Interviewer: The target is a WLM domain-containing protein from rosids: MFWKIKVLKRKPGEKEAKKISEKIAKQVQPIMPKHKWRFKLLSEFYSNNPAFLGLTVGAGIHVKLRLRRPNRDWDFYPFDQVLDPMLHELCHNAHGPHNASFYKLWDELRKVHFHSFR

The starting design is a 72-residue minibinder: QEEEEEFSPEELARLNRLAAKLAAFVIAEFGAEKVDDIEFGRPEGLPLITFFFRAERSDGSLSEPQSVTARV

A model of the two together, with the target as the first chain:
């Protein structure tokens, strides 16, 4: 369970960013106990390189996610485009490098996630 | 084990350039000295890639494992 959520304060739409972050945390909550994930902080990620979508530290103790399009602080990504990188990062927190257990978990999350995105 | 050779030479060159930019970002963000042993993996069916690494601190110690996911 994420114990704390932080968003960027110097950007417009702080309330929306927090709402999105809370929704993400709520969606991953049911699978967290199954994989012994111990997340302390979910925070908003920003980088000038638009390719970078998120970052994790220490097996998921801190997970950071890009919520907004680069250079458009008012333009939030569709929820599914934020959630996909998050699920990918969660798989790495559970299994690290790409081993058989990683791909089994990733495939499971993709199937559930794809149905949710319709 | 999975097939590891999914990248064309052009794709690999782009990924190496991106890894260099990732190293610079990590150094700036965490005050690291350098970033060692960057590895990457690509989940099938999504335009995503994840880089795995540890940042080396100024005293020579290594950070906890870290990862960054990028859209390709």
């Amino acid at each position: 369970m994420f114990w704390k959520i932080k968003v960027l304060k110097r950007k417009p739409g702080e309330k929306e960013a927090k709402k999105i972050s809370e929704k993400i945390a709520k969606q991953v909550q049911p699978i967290m106990p199954k994989h012994k994930w111990r997340f302390k902080l979910l925070s908003e990620f920003y980088s000038n390189n638009p390719a970078f979508l998120g970052l994790t530290v220490g097996a998921g103790i801190h997970v950071k996610l890009r919520l907004r399009r680069p250079n458009r602080d008012w333009d939030f990504y569709p929820f599914d485009q934020v959630l996909d990188p998050m699920l990918h990062e969660l798989c790495h927190n559970a299994h690290g490098p790409h081993n058989a257990s990683f791909y089994k978990l990733w495939d499971e999350l993709r199937k559930v996630h794809f149905h949710s995105f319709r | 084990q999975e097939e590891e050779e999914e990248f064309s030479p052009e794709e690999l060159a782009r990924l190496n350039r991106l890894a260099a930019k990732l190293a610079a970002f990590v150094i700036a963000e965490f005050g690291a000295e350098k970033v060692d042993d960057i590895e990457f993996g690509r989940p099938e069916g999504l335009p995503l890639i994840t880089f795995f690494f540890r940042a080396e601190r100024s005293d020579g110690s290594l950070s906890e494992p870290q990862s960054v996911t990028a859209r390709v």

Where do they meet?

Designer: The binder's third strand pairs with the target backbone from A51 to G58. Its first helix covers target F45, F52 and L55, while its other strands reach target H88, H92, H98 and W106. All structures and outcomes here are computed predictions, untested by experiment.

Interviewer: Take P43D+P65L+R71Y. Binder P43 touches target H88 and W106, while binder P65 and R71 make backbone bonds at either end of the pairing. Would this outcompete the parent sequence, our best so far?

Designer: No, plausibly it would lose. No reliable pose emerges, so the cause is unclear.

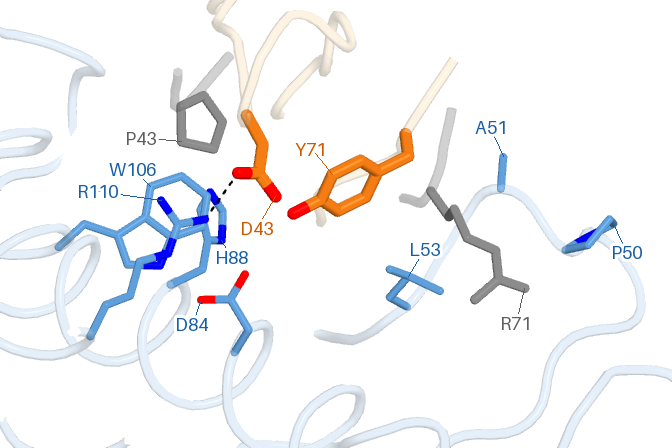
R71Y and P43D near target A51, L53, H88 and W106, with old side chains gray, new ones orange and target residues blue. Dashes in these pictures mark polar contacts in a single prediction; the text goes by what most predictions agree on, which may be fewer bonds.

Interviewer: Binder L22 rests on target F52, and binder T50 hydrogen-bonds to target H88 and H92. Which way does binding move with L22R+T50Y?

Designer: Sharply downward, in the prediction, with no settled placement. Charge may suit the aromatic patch poorly, or tyrosine may crowd the histidines.

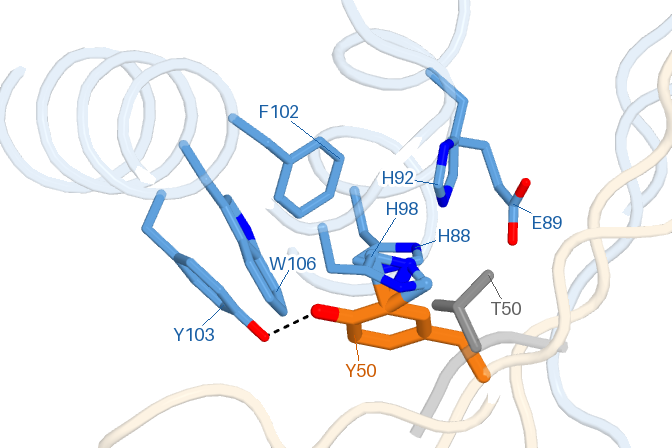
T50Y beside target H88 and H92.

Interviewer: T50Q+A70V also alters third-strand A70, which lies against target A51 and F52. Gain, loss or neutral?

Designer: A predicted loss. The geometry is uncertain, but either side chain may be too large.

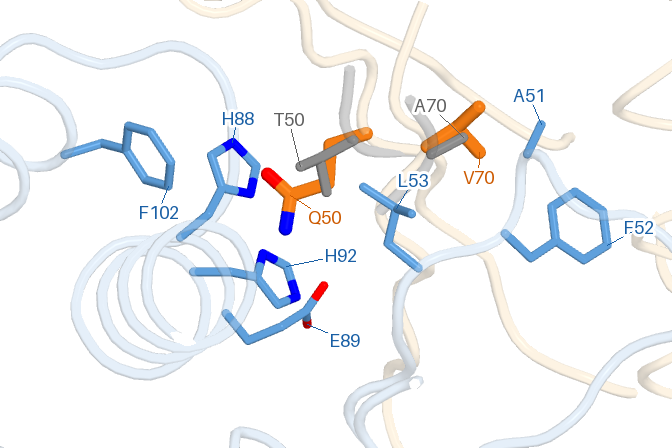
T50Q and A70V near target A51, F52, H88 and H92.

Interviewer: Binder I49 has no steady partner, while V68 touches target F52 and L55. Will I49H+V68S engage more strongly?

Designer: No, less strongly, by prediction. No clear pose forms; serine may give up useful hydrophobic contact.

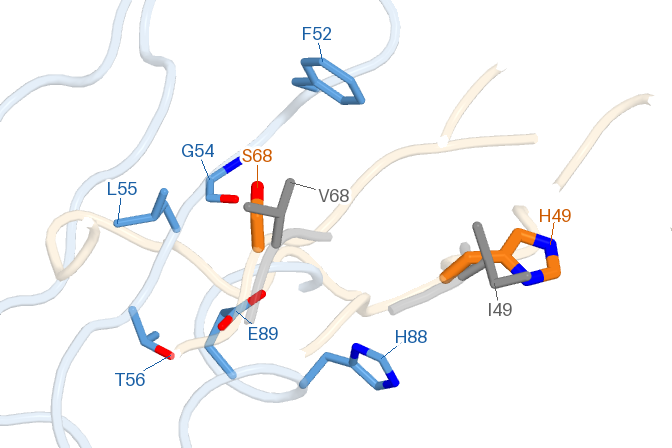
V68S and I49H, overlaid on the parent's pose, near target F52, L55 and H88.

Interviewer: Is L18I+V68F favourable? In the binder's first helix, L18 also touches target F52.

Designer: It looks strongly unfavourable, with no dependable pose. The ring may be oversized, or isoleucine's branching may disturb the helix.

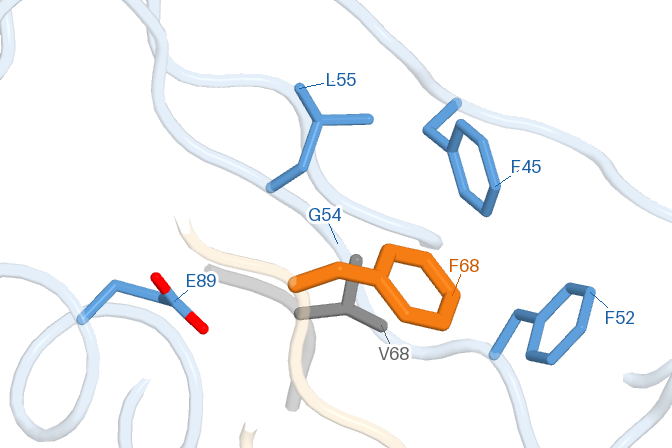
V68F beside target F45, F52 and L55.

Interviewer: Does T50N+V68Y undermine the parent sequence's contacts with the target's histidines and hydrophobic patch?

Designer: Yes, predicted binding falls steeply. The arrangement is unresolved, though both replacements may fit their spaces poorly.

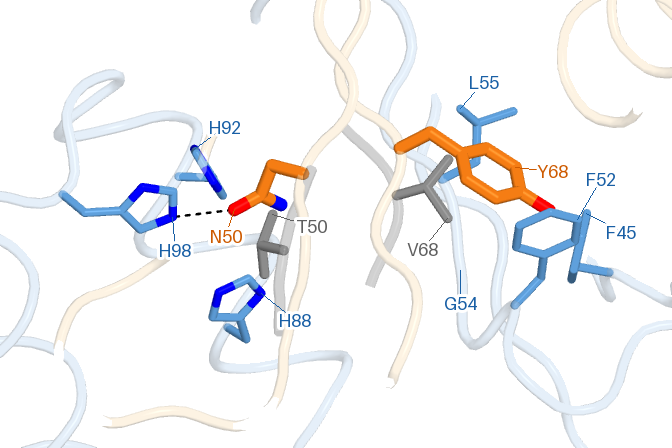
T50N and V68Y near target F52, L55, H88 and H92.

Interviewer: Binder loop residue E44 grazes target W106 and R110, and binder E64 touches target G58. Would E44R+E64G+A70M beat the parent sequence?

Designer: No, it would plausibly lose heavily. Without a trustworthy pose, crowding by methionine is only a guess.

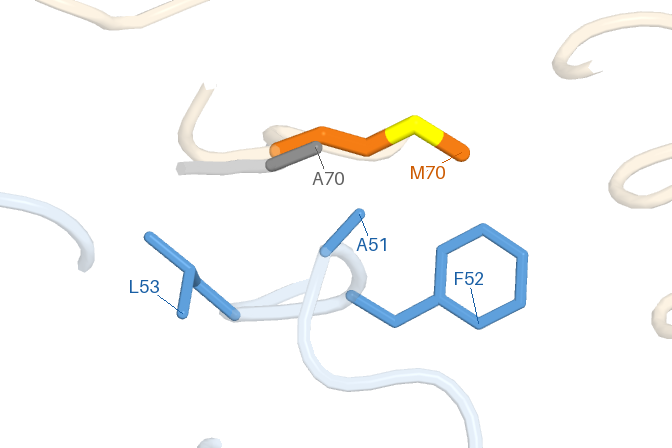
A70M beside target A51, F52 and L53.

Interviewer: On the binder's helix, E29 forms a salt bridge with target K64. Where does E29R+I49H send binding?

Designer: Far downward, as modelled, with no clear docking. Arginine might repel the lysine, but I49H is also shared with an earlier losing design.

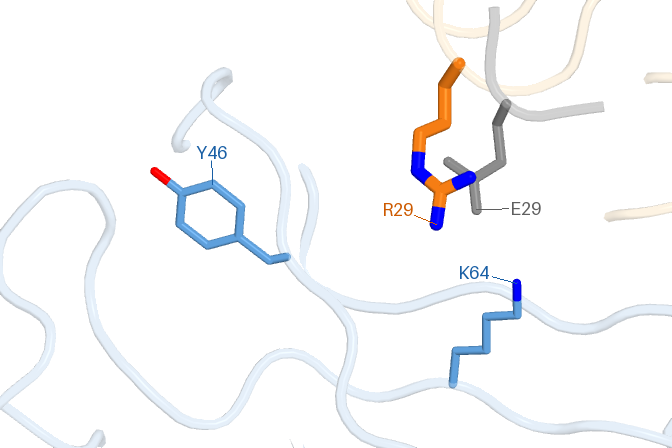
E29R near target Y46 and K64.

Interviewer: E2L+P65F+V68E changes a loop residue without steady contacts, the proline bonded to target G58, and the valine on the hydrophobic patch. How would you label it?

Designer: A large predicted loss. Placement is uncertain, but burying glutamate against target F52 and L55 would probably be costly.

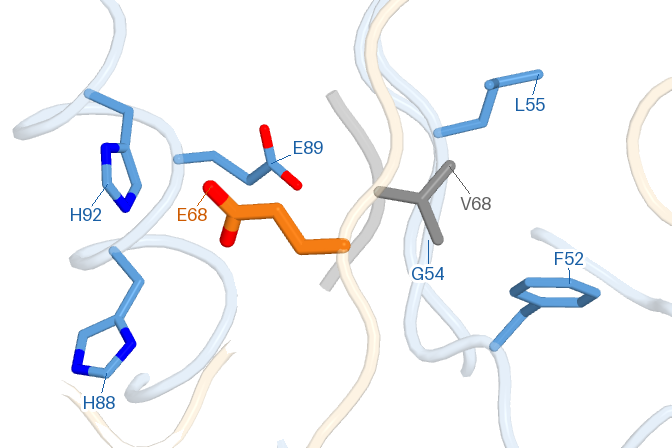
V68E near target F52 and L55.

Interviewer: The binder's own F52 lies against target H92 and H98. Will F52Y+A70R, which also replaces that strand alanine, grip harder?

Designer: No, expect a far weaker grip. No convincing pose appears; arginine may not fit, though tyrosine could contribute.

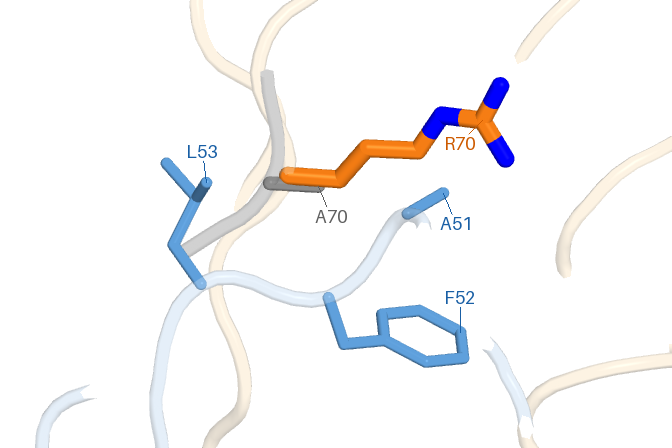
A70R beside target A51, F52 and L53.

Interviewer: Third-strand Q66 touches target V57. Is Q66M favourable or unfavourable?

Designer: Favourable, the prediction says. Methionine reaches target L55 as well as V57, probably suiting these nonpolar neighbours better than an amide does. Binder E29 loses its salt bridge, yet this becomes the parent sequence.

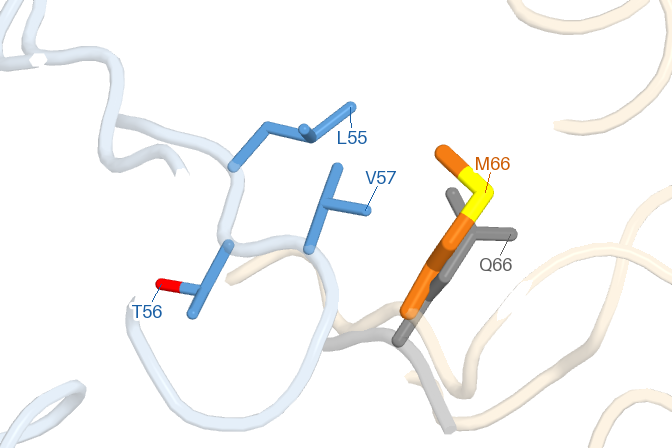
Q66M beside target L55 and V57.

Interviewer: Binder S67 pairs with target T56 and hydrogen-bonds to target E89. Does L18V+S67N+A70G, which also trims two contacts with target F52, undermine the parent sequence?

Designer: Yes, severely, as computed. Valine and asparagine keep their predecessors' contacts, but glycine hardly reaches target A51 and F52. Lost packing and a floppier strand may be responsible.

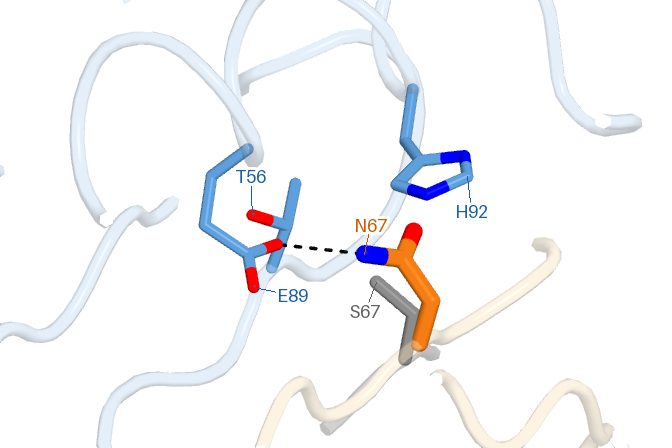
S67N near target T56, E89 and H92.

Interviewer: L18F+E64M+S67H changes residues meeting target F52, G58 and E89, respectively. Would it outcompete the parent sequence?

Designer: No, plausibly it would lose. Phenylalanine moves to target A51, methionine adds target I61 and histidine adds target H92. Binder M66 leaves target L55, which might matter, but the contacts offer no clear explanation.

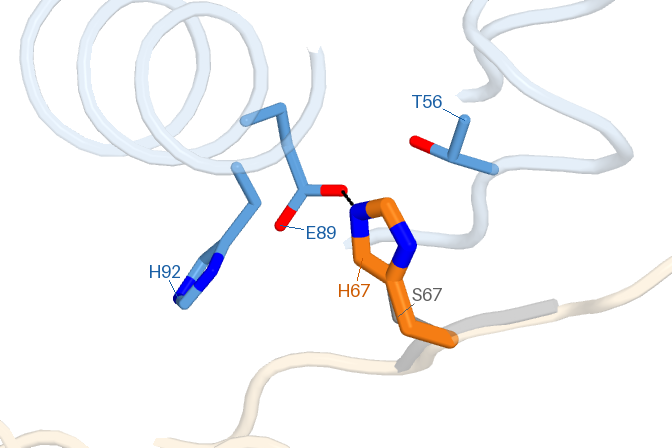
S67H near target T56, E89 and H92.

Interviewer: In the binder's first strand, G41 grazes target H98 and P43 touches target H88; V68 still covers the hydrophobic patch. Which direction does binding take with G41A+P43L+V68L?

Designer: Upward, by prediction, and all three carry forward. Binder L43 spreads across target H88, H98, F102, Y103 and W106. Binder A41 makes little contact, and L68 keeps target F52 and L55. Filling the aromatic site is a likely reason, though no change is isolated.

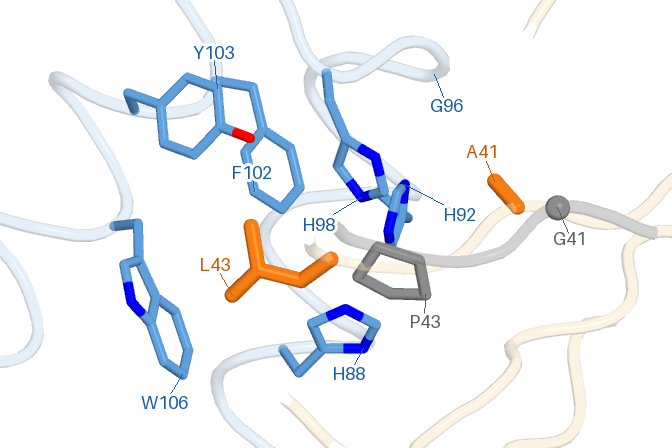
P43L and G41A near target H88, H98, F102, Y103 and W106.

Interviewer: Second-strand L48 only brushes target L53, P85 and H88, while binder S67 hydrogen-bonds to target T56 and E89. Is L48Y+S67I a gain, a loss or neutral?

Designer: Neutral, as modelled, so the parent sequence stays. Tyrosine packs more closely and hydrogen-bonds to target D84. Isoleucine keeps the backbone pairing but trades serine's side-chain bonds for packing against target E89, H92 and N93. Binder M66 loses target L55, so gains and costs may cancel.

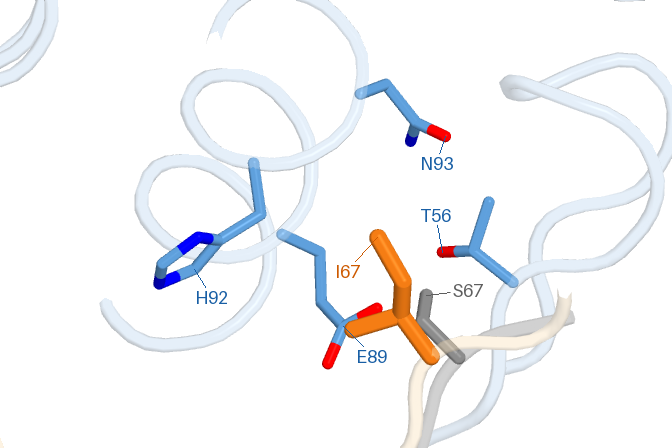
S67I beside target T56, E89, H92 and N93.

Interviewer: Binder helix residue F25 lies against target F45, S47 and F52. Will F25D+S67I engage more strongly?

Designer: Yes, more strongly, in the prediction, and both changes are kept. Aspartate hydrogen-bonds to target N49, and isoleucine again meets target E89, H92 and N93. The pose shifts, bringing binder V26, E29 and F30 onto target F52, S47 and F45, respectively, while binder L18 and L43 shed contacts. Either the reseated helix or the new strand packing could explain it.

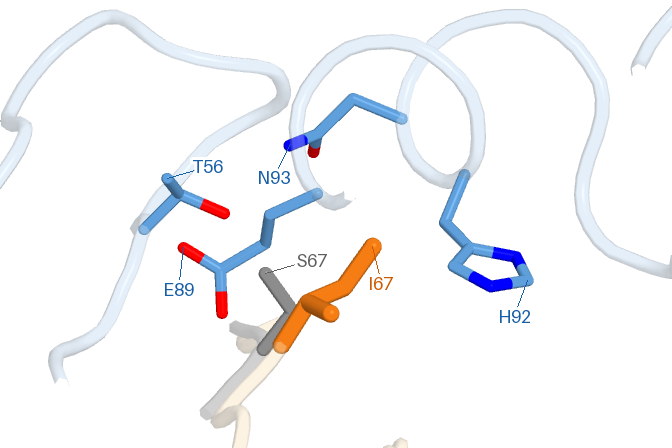
S67I with target T56, E89, H92 and N93.

Interviewer: First-strand E39 touches target H92 and P97 and hydrogen-bonds to target H98. Is E39R favourable or unfavourable?

Designer: Neither; predicted binding is level, and it isn't kept. Arginine bonds to the backbone of target G96 instead, perhaps an even trade.

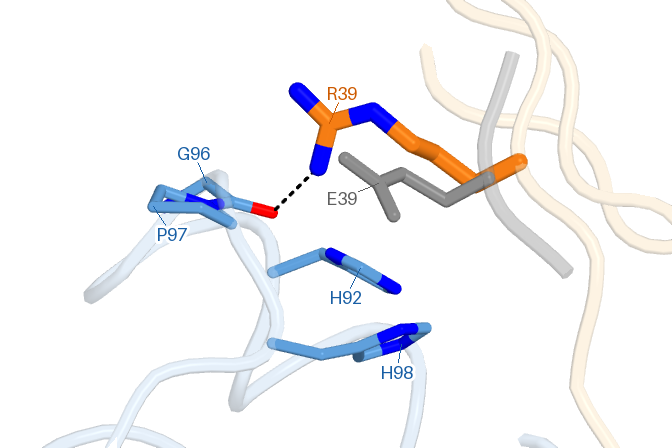
E39R near target H92, G96, P97 and H98.

Interviewer: Binder V26 now rests on target F52. Does V26I undermine the parent sequence?

Designer: No, it is expected to keep pace, and valine stays. Isoleucine holds the same contact while binder A70 loses its touch on that ring, so the extra carbon seems to add nothing overall.

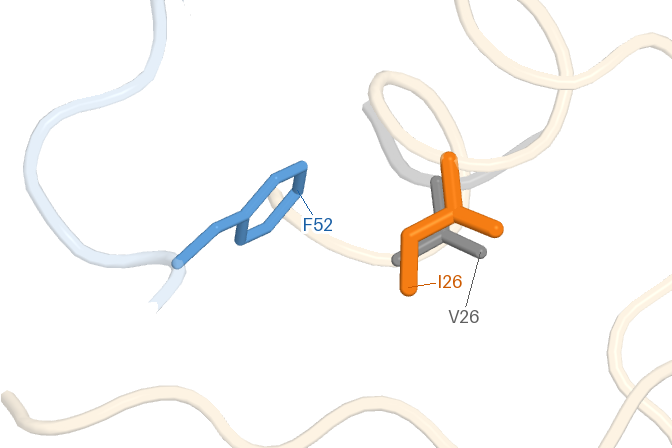
V26I beside target F52.

Interviewer: Binder L48 now skims target L53 and H88. Would L48Y alone outcompete the parent sequence?

Designer: No, plausibly it would lose. Tyrosine again packs closely and bonds to target D84, but the pose shifts, and binder D25, V26 and E29 lose their respective contacts with target N49, F52 and S47. New contacts form but apparently don't compensate. Tyrosine may likewise offset a benefit from S67I in the earlier pair, though that background differs.

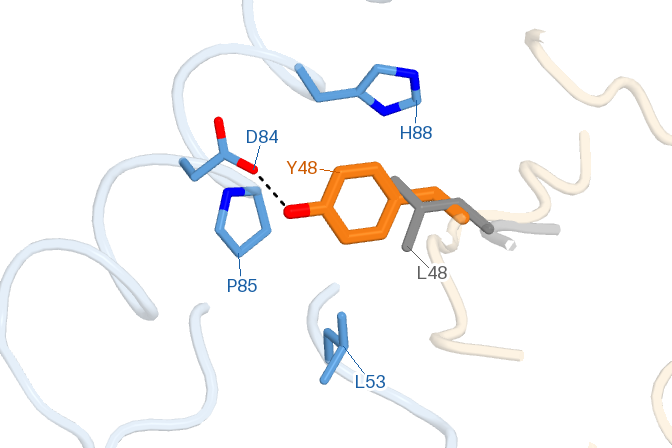
L48Y near target L53, D84, P85 and H88.

Interviewer: Which design comes out best overall?

Designer: F25D+G41A+P43L+Q66M+S67I+V68L, predicted to bind far better than the start, with a confidently modelled interface: QEEEEEFSPEELARLNRLAAKLAADVIAEFGAEKVDDIEFARLEGLPLITFFFRAERSDGSLSEPMILTARV

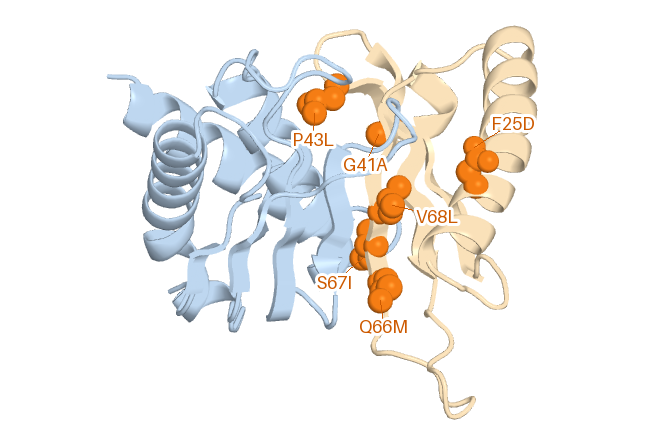
The whole final complex, with the target pale blue, the binder pale orange and changed side chains as orange spheres.

Interviewer: What does this target want from a binder?

Designer: The predictions favor backbone pairing through binder positions 65, 67, 69 and 71, with T69 hydrogen-bonding to target E89. Along that strand they favor nonpolar side chains: methionine at 66 against target V57, isoleucine at 67 against target H92, leucine at 68 on target F52 and L55, and a small alanine at 70.

Elsewhere on the binder, they favor leucine at 43 near target W106, threonine at 50 beside target H92, and a helix that surrounds target F52 with L22, V26 and F30 while D25 and E29 bond to the neighbouring target loop.

They argue against tyrosine at binder position 48, despite its added contacts. Aromatic or polar residues at 68, larger ones at 50 and replacements for alanine at 70 also look risky, though that evidence comes entirely from combined changes.